# An antibody Fv against a bacterial SleB domain protein

A phenylalanine on a loop of the target offers a broad aromatic surface, and several antibody side chains gather around it. The target is a bacterial cell wall hydrolase SleB domain-containing protein, and the site also takes in a loop histidine and a helical arginine–glycine–glutamate stretch. Every structure and every effect on binding described here comes from computation, not measurement.

Target sequence: MTINYKSAPDIAARTAWGEARGEGAPGMQAVLNVVANRAAQPCWWGRSILSVCLKAEQFSCWNENDPNREKLLAVTEADPEFVTASSLAESLVAGTLADITGGADHYYSAFIAAPGWTIGRKPTAHIGHQLFYRLGPYGRALEASA

Starting Fv: VH: QVQLQESGPGLVKPSETLSLTCTVSGFSVSNYYWHWVRQAPGKGLEWLGVIAFGRKTKYNTPFTSRLTISVDTSKNQFSLKLSSVTAADTAVYYCAREYSSYLDHWGQGTLVTVSS VL: EIVLTQSPDFQSVTPKEKVTITCRASQSVYDYLHWYQQKPDQSPKLLIKHASTLHSGIPSRFSGSGSGTDFTLTINSLEAEDAATYYCQQGRQAPMTFGQGTKLEIK

Computed backbone of the complex, before any changes:
Amino acid sequence: MTINYKSAPDIAARTAWGEARGEGAPGMQAVLNVVANRAAQPCWWGRSILSVCLKAEQFSCWNENDPNREKLLAVTEADPEFVTASSLAESLVAGTLADITGGADHYYSAFIAAPGWTIGRKPTAHIGHQLFYRLGPYGRALEASA
Amino acid sequence: QVQLQESGPGLVKPSETLSLTCTVSGFSVSNYYWHWVRQAPGKGLEWLGVIAFGRKTKYNTPFTSRLTISVDTSKNQFSLKLSSVTAADTAVYYCAREYSSYLDHWGQGTLVTVSS
Amino acid sequence: EIVLTQSPDFQSVTPKEKVTITCRASQSVYDYLHWYQQKPDQSPKLLIKHASTLHSGIPSRFSGSGSGTDFTLTINSLEAEDAATYYCQQGRQAPMTFGQGTKLEIK
């Protein structure tokens, strides 16, 4: 899948909007906190805000078959939630976005069954319909060996 | 100027399926969380379930076997079906939009009476 | 599930008095606690969001406070039009739950 890249703030805004536009500003901020925390510790999930957001299978709103994808590609500042997402993304890129997730680098929607990587762990934040976790770069590998 | 309006039959026979539709204007049904909440006469508010903008659903535990919430994006509507109804399902049914965990837009409500 | 318990169930009050309604959650909901007003034969109307933020168009005599498990809705100078049933609602987790309601009547 080839995405026509714009800028890191634009892709981050679209990621927050696609993942959390119904959660309000705190929910979109929390998604961007995960992006920032991943970008600050480069590993399998990417090395930059841009590459973290676009990592295959990590933010489902970018998946080809996701119902949000067409809206995600088309959304503009006419959408008030996208204006909020854009403002939060600017703060992310500037390094001024406060972390409300307790350093989370993973999350999942409460609308799905809890992933195996949550076993034996407590969320660091519960924001809207999403549960946030700090696993570190190798946290999923520990889950697989258990 | 978001408006939500419930529509559907006001009378349903026991054991049949209660079917309601919420017509949304002012916003896309694909962007938010959409809820059904009911209120039996003289009673409090009871949450039934929600459909997310990714089309996943969550239902309140007593209703998981009988309740279906769905969305029709072409008509900008979402719907409720509650099967095997009894007199206990008599209530005013509200549709509502969720933003940031609160319900900021509600329909006017529609009374559904379950009676033979 | 998170149980919300309101107090009182019913209160008869004189206009211009201060009214306080409480909502206690069985576990922390952080600030995902919201207040609604419901007049007879009407749908609920959002008053306060996220514990203390006044919703657009709501008169400033309404205020909210609290976090975690203990929350308060205050009407600082009650008006006749405030006769209604008031509900708290938590949005931290499914199932979304409401308090049992507090009915205010005007003397």

Antibody residues are marked heavy or light and numbered sequentially along each chain; unmarked residues belong to the target. Each step mutates the reference, the best design so far.

## 1. Heavy V50W + E98Q

Heavy Val50, in CDR-H2, rests against Phe111. Heavy Glu98, in CDR-H3, hydrogen-bonds to His129 but lies near the like-charged Glu23.

The variant is predicted to bind more weakly than the starting design, which remains the reference. No reliable pose emerges, so its contacts are unknown. Glutamine should ease the charge repulsion, but tryptophan may be too large beside Phe111.

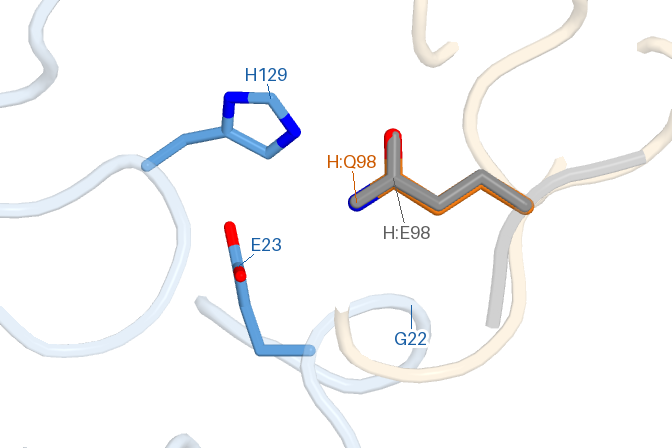
Heavy E98Q overlaid on the reference pose, with the old side chain gray, the new one orange, and target Gly22, Glu23 and His129 blue. Only one of the repeated predictions is pictured each time, with dashes for its possible hydrogen bonds; a bond that most other predictions lack is treated as absent in the text.

## 2. Heavy F53M + E98R

Heavy Phe53, in CDR-H2, lies over Ala20 and Arg21. It becomes methionine, while heavy Glu98, the partner of His129, reverses its charge.

Predicted binding weakens, and neither mutation is kept. The complex is too uncertain to read. Although arginine could in principle pair with Glu23, its length may not fit, and methionine gives up a flat, rigid packing surface.

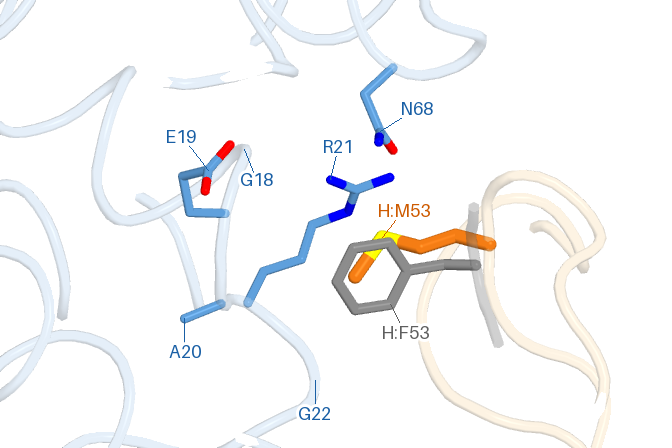
Heavy F53M overlaid on the reference pose, near Ala20 and Arg21.

## 3. Heavy F53Q + K56V + E98Y

The same two positions change again, now with heavy Lys56, which leans on Phe111 from CDR-H2.

This design is also predicted to bind more weakly and is set aside. With no dependable geometry, one can only suggest that CDR-H2 loses packing while tyrosine crowds His129.

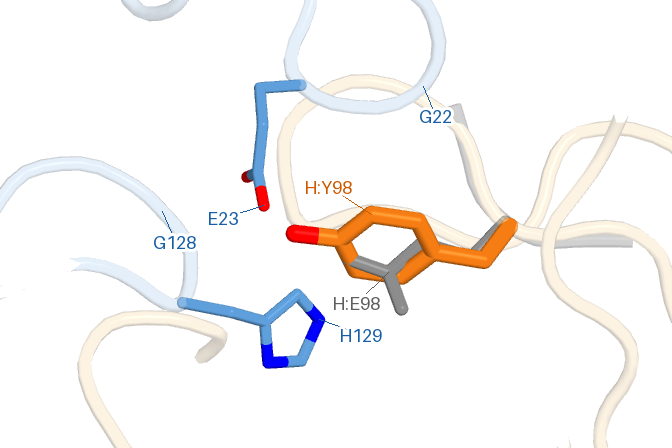
Heavy E98Y superposed on the reference pose, with Glu23, Gly128 and His129.

## 4. Heavy E98K + Y99R

Adjacent CDR-H3 residues become positively charged: heavy Glu98, facing His129, and heavy Tyr99, which touches Gly24 and Glu81.

The prediction is weaker binding, so the reference stands. The variant cannot be placed with confidence. Glu23 and Glu81 make this region acidic, but complementary charge apparently does not make up for the original side chains.

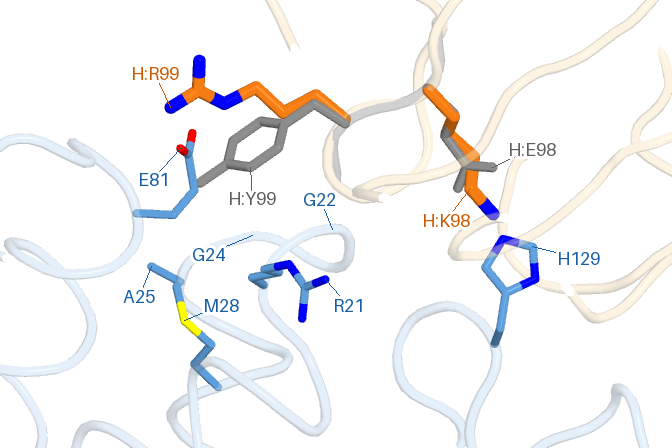
Heavy E98K + Y99R on the reference pose, with Gly24, Glu81 and His129.

## 5. Heavy N31Y + light Y30I

Heavy Asn31, in CDR-H1, lies against Arg21 and hydrogen-bonds to it. Light Tyr30, in CDR-L1, only grazes His126.

The double mutant is predicted to bind more weakly and is dropped. Its pose is uncertain. Losing the small amide beside Arg21 is a plausible cost, though the light-chain mutation may contribute.

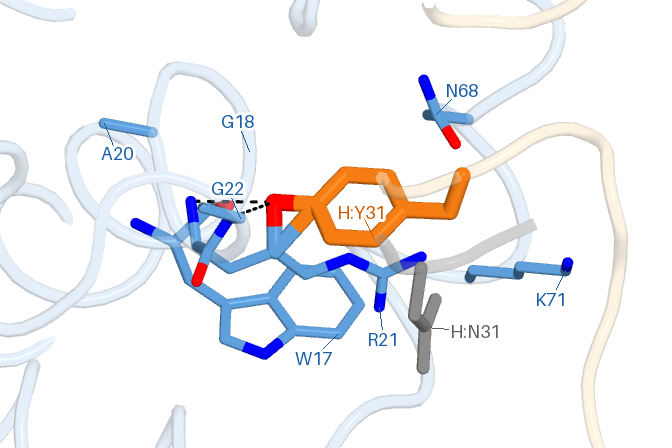
Heavy N31Y among Trp17, Arg21, Asn68 and Lys71.

## 6. Heavy S100K + light R92Q

Heavy Ser100, in CDR-H3, pairs its backbone with that of Gly22 and also hydrogen-bonds to the Glu23 backbone. The main chain of light Arg92, in CDR-L3, bonds to His126.

Modelled binding is weaker, leaving the reference unchanged. No trustworthy contacts are available, but a long lysine would be unlikely to reproduce serine's short reach to the target backbone.

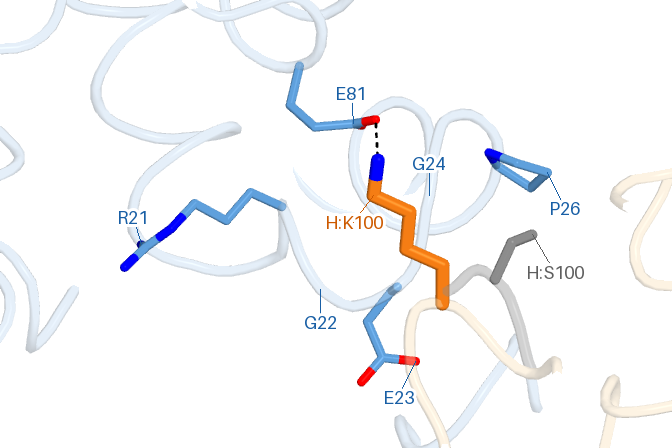
Heavy S100K beside Gly22, Glu23 and Gly24.

## 7. Heavy Y33N + S100M

Heavy Tyr33, in CDR-H1, spans the site, touching Gly22, Glu23, Phe111 and His129 and hydrogen-bonding to Glu23. It changes together with the backbone-binding heavy Ser100.

The pair is predicted to bind more weakly and is not retained. The arrangement is unresolved; asparagine is probably too short to bridge these segments, and methionine lacks serine's hydroxyl.

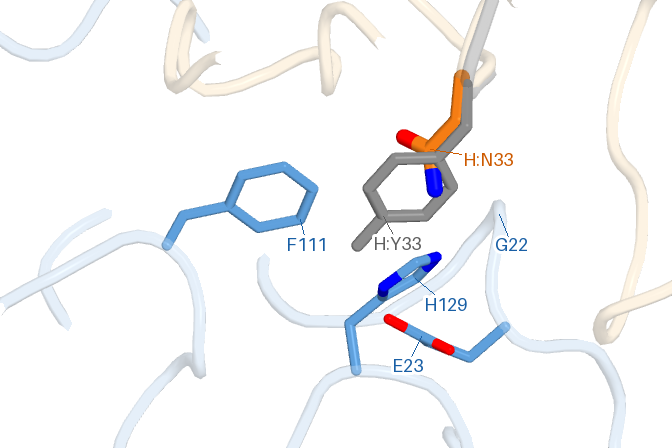
Heavy Y33N overlaid on the reference pose, with Gly22, Glu23, Phe111 and His129.

## 8. Heavy S30D + F53Y

Heavy Ser30, in CDR-H1, bonds to Arg21 through its backbone and now acquires a charge. Heavy Phe53, over Ala20 and Arg21, acquires a hydroxyl.

This variant is predicted to bind more tightly and becomes the reference. Heavy Asp30 keeps the backbone bond and adds a salt bridge to Lys71. Heavy Tyr53 trades its predecessor's packing for a hydrogen bond to the Glu19 backbone. The new charge pair is an attractive explanation, since it costs that position no existing contact, but the two effects are not separated.

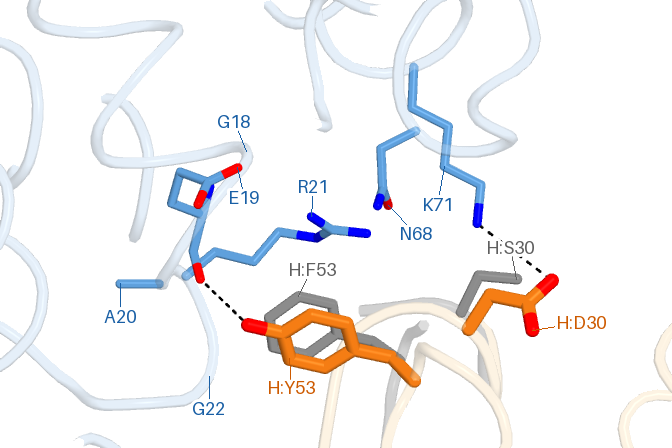
Heavy S30D + F53Y with Glu19, Arg21 and Lys71.

## 9. Heavy Y53W + heavy Y99N + light R92N

In the new reference, heavy Tyr53 bonds to Glu19, heavy Tyr99 covers Gly22, Gly24 and Glu81, and light Arg92 just brushes His126 and Gly128.

Much weaker binding is predicted, and the mutations are discarded. No clear pose accounts for the loss. Tryptophan may fit poorly against the helix, while asparagine at heavy 99 offers less surface than a ring.

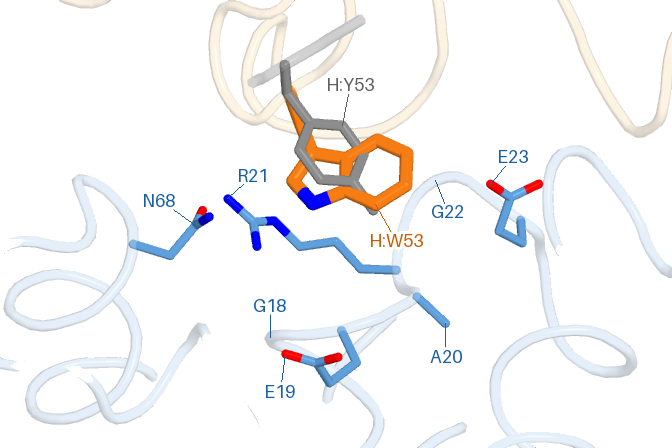
Heavy Y53W beside Glu19, Ala20, Arg21 and Asn68.

## 10. Heavy D30Q + Y33N + Y99S

These mutations replace heavy Asp30, the partner of Lys71, and heavy Tyr33 and Tyr99, which both touch Gly22 and reach Phe111 and Glu81 respectively.

The design is predicted to bind far more weakly, so the reference holds. Its contacts cannot be assigned, but removing a charge pair and two rings plausibly strips away much of the interface.

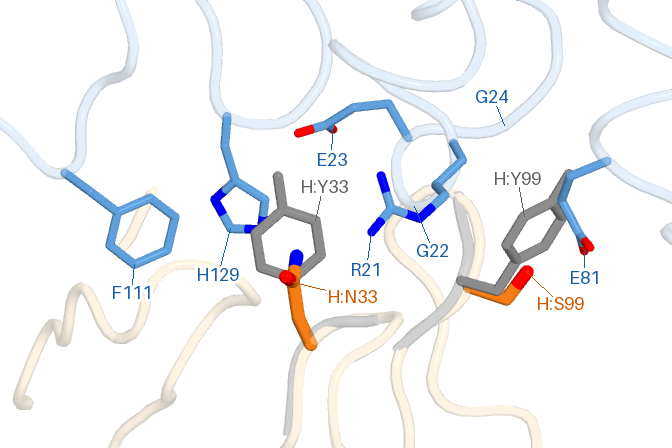
Heavy Y33N + Y99S on the reference pose, with Glu23, Glu81, Phe111 and His129.

## 11. Heavy Y33F + heavy S100P + light R92E

Heavy Tyr33 hydrogen-bonds to Glu23, and heavy Ser100 to the backbone of Gly22 and Glu23. Light Arg92 sits at the margin, near His126.

Binding is predicted to weaken, and the variant is left behind. Heavy Phe33 preserves the ring contacts without the hydrogen bond. Heavy Pro100, lacking both a hydroxyl and a backbone NH, merely rests on Glu23, and heavy Tyr99 loses touch with Gly22 and Glu81. Light Glu92 gains a hydrogen bond to His126, and heavy Tyr53 packs more widely. These gains seem insufficient to offset the losses around Gly22 and Glu23.

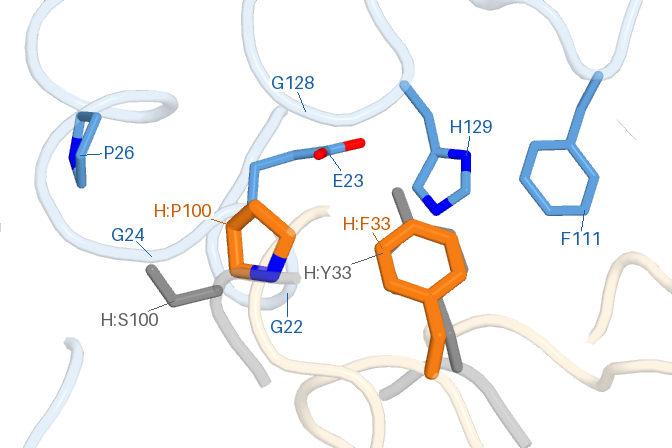
Heavy Y33F + S100P with Gly22, Glu23, Phe111 and His129.

## 12. Heavy Y53F + E98D

Heavy Tyr53, bonded to the Glu19 backbone, returns to phenylalanine. Heavy Glu98, against His129, shortens by one methylene group.

The result is predicted to bind far more tightly and takes over as the reference. The pose shifts: heavy Phe53 lies along Glu19 through Gly22, while heavy Asp98 keeps both the packing and the hydrogen bond to His129. Heavy Asn31 gains a bond to Asp79, light Tyr30 meets His126, and light Tyr32 bonds to that histidine's backbone. In exchange, heavy Ala52 and Lys56 leave Phe111, and heavy Lys58 loses its bond to the Ala110 backbone.

The shorter acid may let the Fv settle differently while still holding His129, although the restored phenylalanine could share the credit.

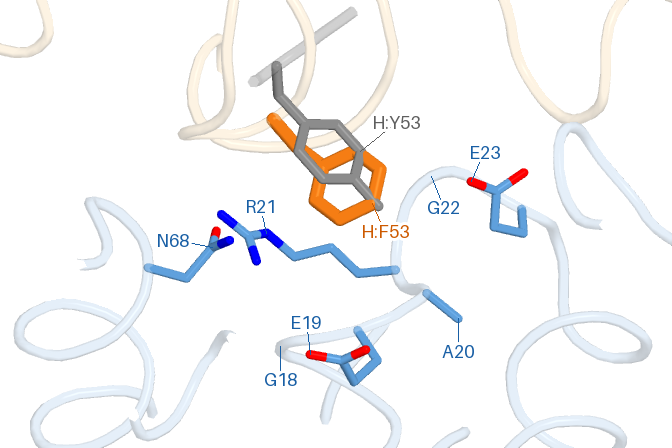
Heavy Y53F with Glu19, Ala20, Arg21 and Gly22.

## 13. Heavy Y33L + D98Y + S100Y

Three central residues change: the bridging heavy Tyr33, heavy Asp98 at His129, and heavy Ser100, paired with the Gly22 backbone.

Predicted binding falls sharply, and none is adopted. The model gives no firm placement. Two new rings may crowd space suited to short polar groups, and leucine cannot supply tyrosine's bond to Glu23.

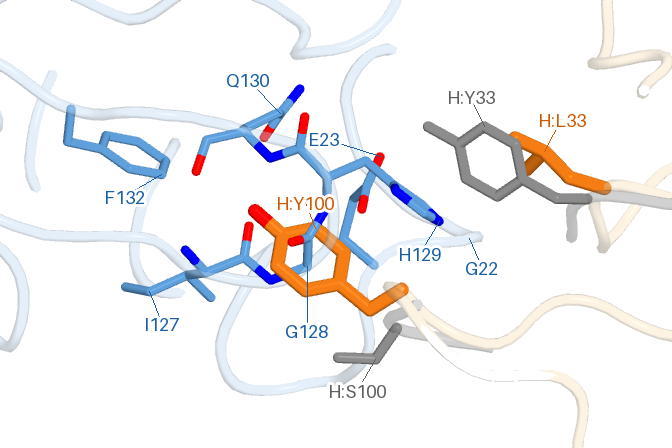
Heavy Y33L + S100Y superposed on the reference pose, near Glu23, Ile127 and His129.

## 14. Light Y30F + G91F + M96F

Light Tyr30 rests on His126. In CDR-L3, light Gly91 scarcely reaches His129, and light Met96 contacts Phe111.

With three phenylalanines in their place, the Fv is predicted to bind more tightly and becomes the reference. Light Phe91 presses against His129, and light Phe96 touches both Phe111 and His129, while light Phe30 retains only a glancing contact with His126. Heavy Asn31 adds a backbone bond to Gly22, heavy Ser100 meets Glu23, and heavy Ser101 reaches His129, though light Ala94 leaves Phe111.

The CDR-L3 rings probably fill spare room around His129 without disturbing its bond to heavy Asp98, but no mutation is tested alone.

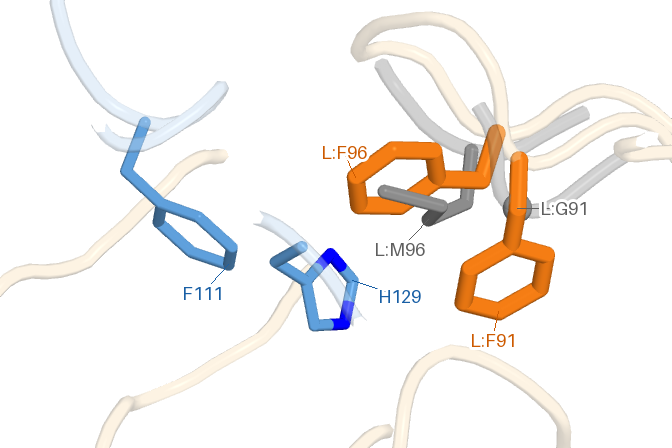
Light G91F + M96F with Phe111 and His129.

## 15. Heavy Y33N + F53L + S100H

Heavy Tyr33 links Gly22 and Glu23 to Phe111 and His129, heavy Phe53 covers Glu19 through Gly22, and heavy Ser100 holds the target backbone.

This variant is predicted to bind much more weakly, and the reference stays. Heavy Asn33 still bonds to Glu23 and touches Phe111, but loses the packing against Gly22, Glu23 and His129. Heavy Leu53 reaches only Arg21. Heavy His100 keeps serine's hydrogen bonds and extends to Pro26, Ile127 and Gly128, while heavy Ala52 regains Phe111. Since the hydrogen bonds survive, lost aromatic packing is a likely cause, though the histidine may carry its own cost.

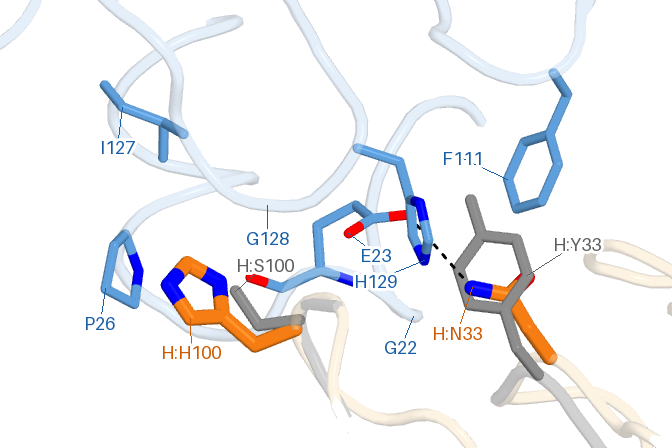
Heavy Y33N + S100H with Glu23, Pro26, Phe111, Ile127 and His129.

## The resulting design

The best design overall comes from step 14. It carries heavy S30D + E98D and light Y30F + G91F + M96F, and is predicted to bind far more tightly than the start, with a confidently modelled interface.

Final Fv: VH: QVQLQESGPGLVKPSETLSLTCTVSGFSVDNYYWHWVRQAPGKGLEWLGVIAFGRKTKYNTPFTSRLTISVDTSKNQFSLKLSSVTAADTAVYYCARDYSSYLDHWGQGTLVTVSS VL: EIVLTQSPDFQSVTPKEKVTITCRASQSVFDYLHWYQQKPDQSPKLLIKHASTLHSGIPSRFSGSGSGTDFTLTINSLEAEDAATYYCQQFRQAPFTFGQGTKLEIK

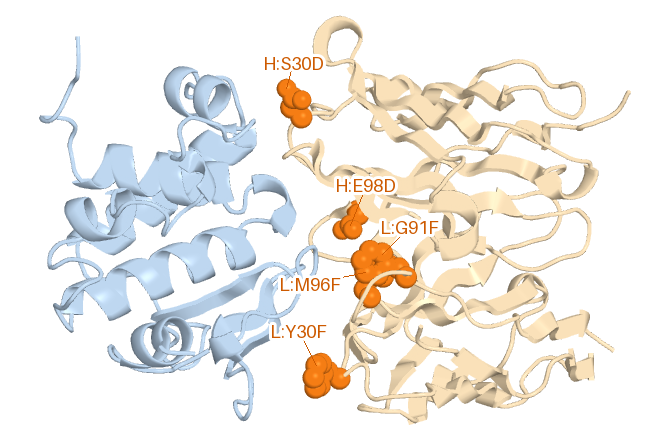
The whole final complex, with the target pale blue, the antibody pale orange and side chains that differ from the start as orange spheres.

## What this target asks of a binder

The predictions favor aromatic surfaces against the helix from Glu19 to Glu23: phenylalanine at heavy 53, and tyrosine at heavy 33, which also bonds to Glu23 and bridges to Phe111 and His129. Around His129 they favor a short acid at heavy 98, with phenylalanines at light 91 and 96, the latter also reaching Phe111.

Small polar residues complete the modelled interface. Heavy Asp30 pairs with Lys71, heavy Asn31 bonds to Arg21 and Asp79, and heavy Ser100 engages the backbone of Gly22 and Glu23.

Because mutations always come in groups, the cautions apply to combinations. The predictions disfavor those that put a positive, bulky or neutral residue at heavy 98, replace heavy Tyr33 or Ser100, or remove the ring at heavy 53 or 99. They favor keeping that heavy-chain core and adding bulk from CDR-L3, where there appears to be room for it.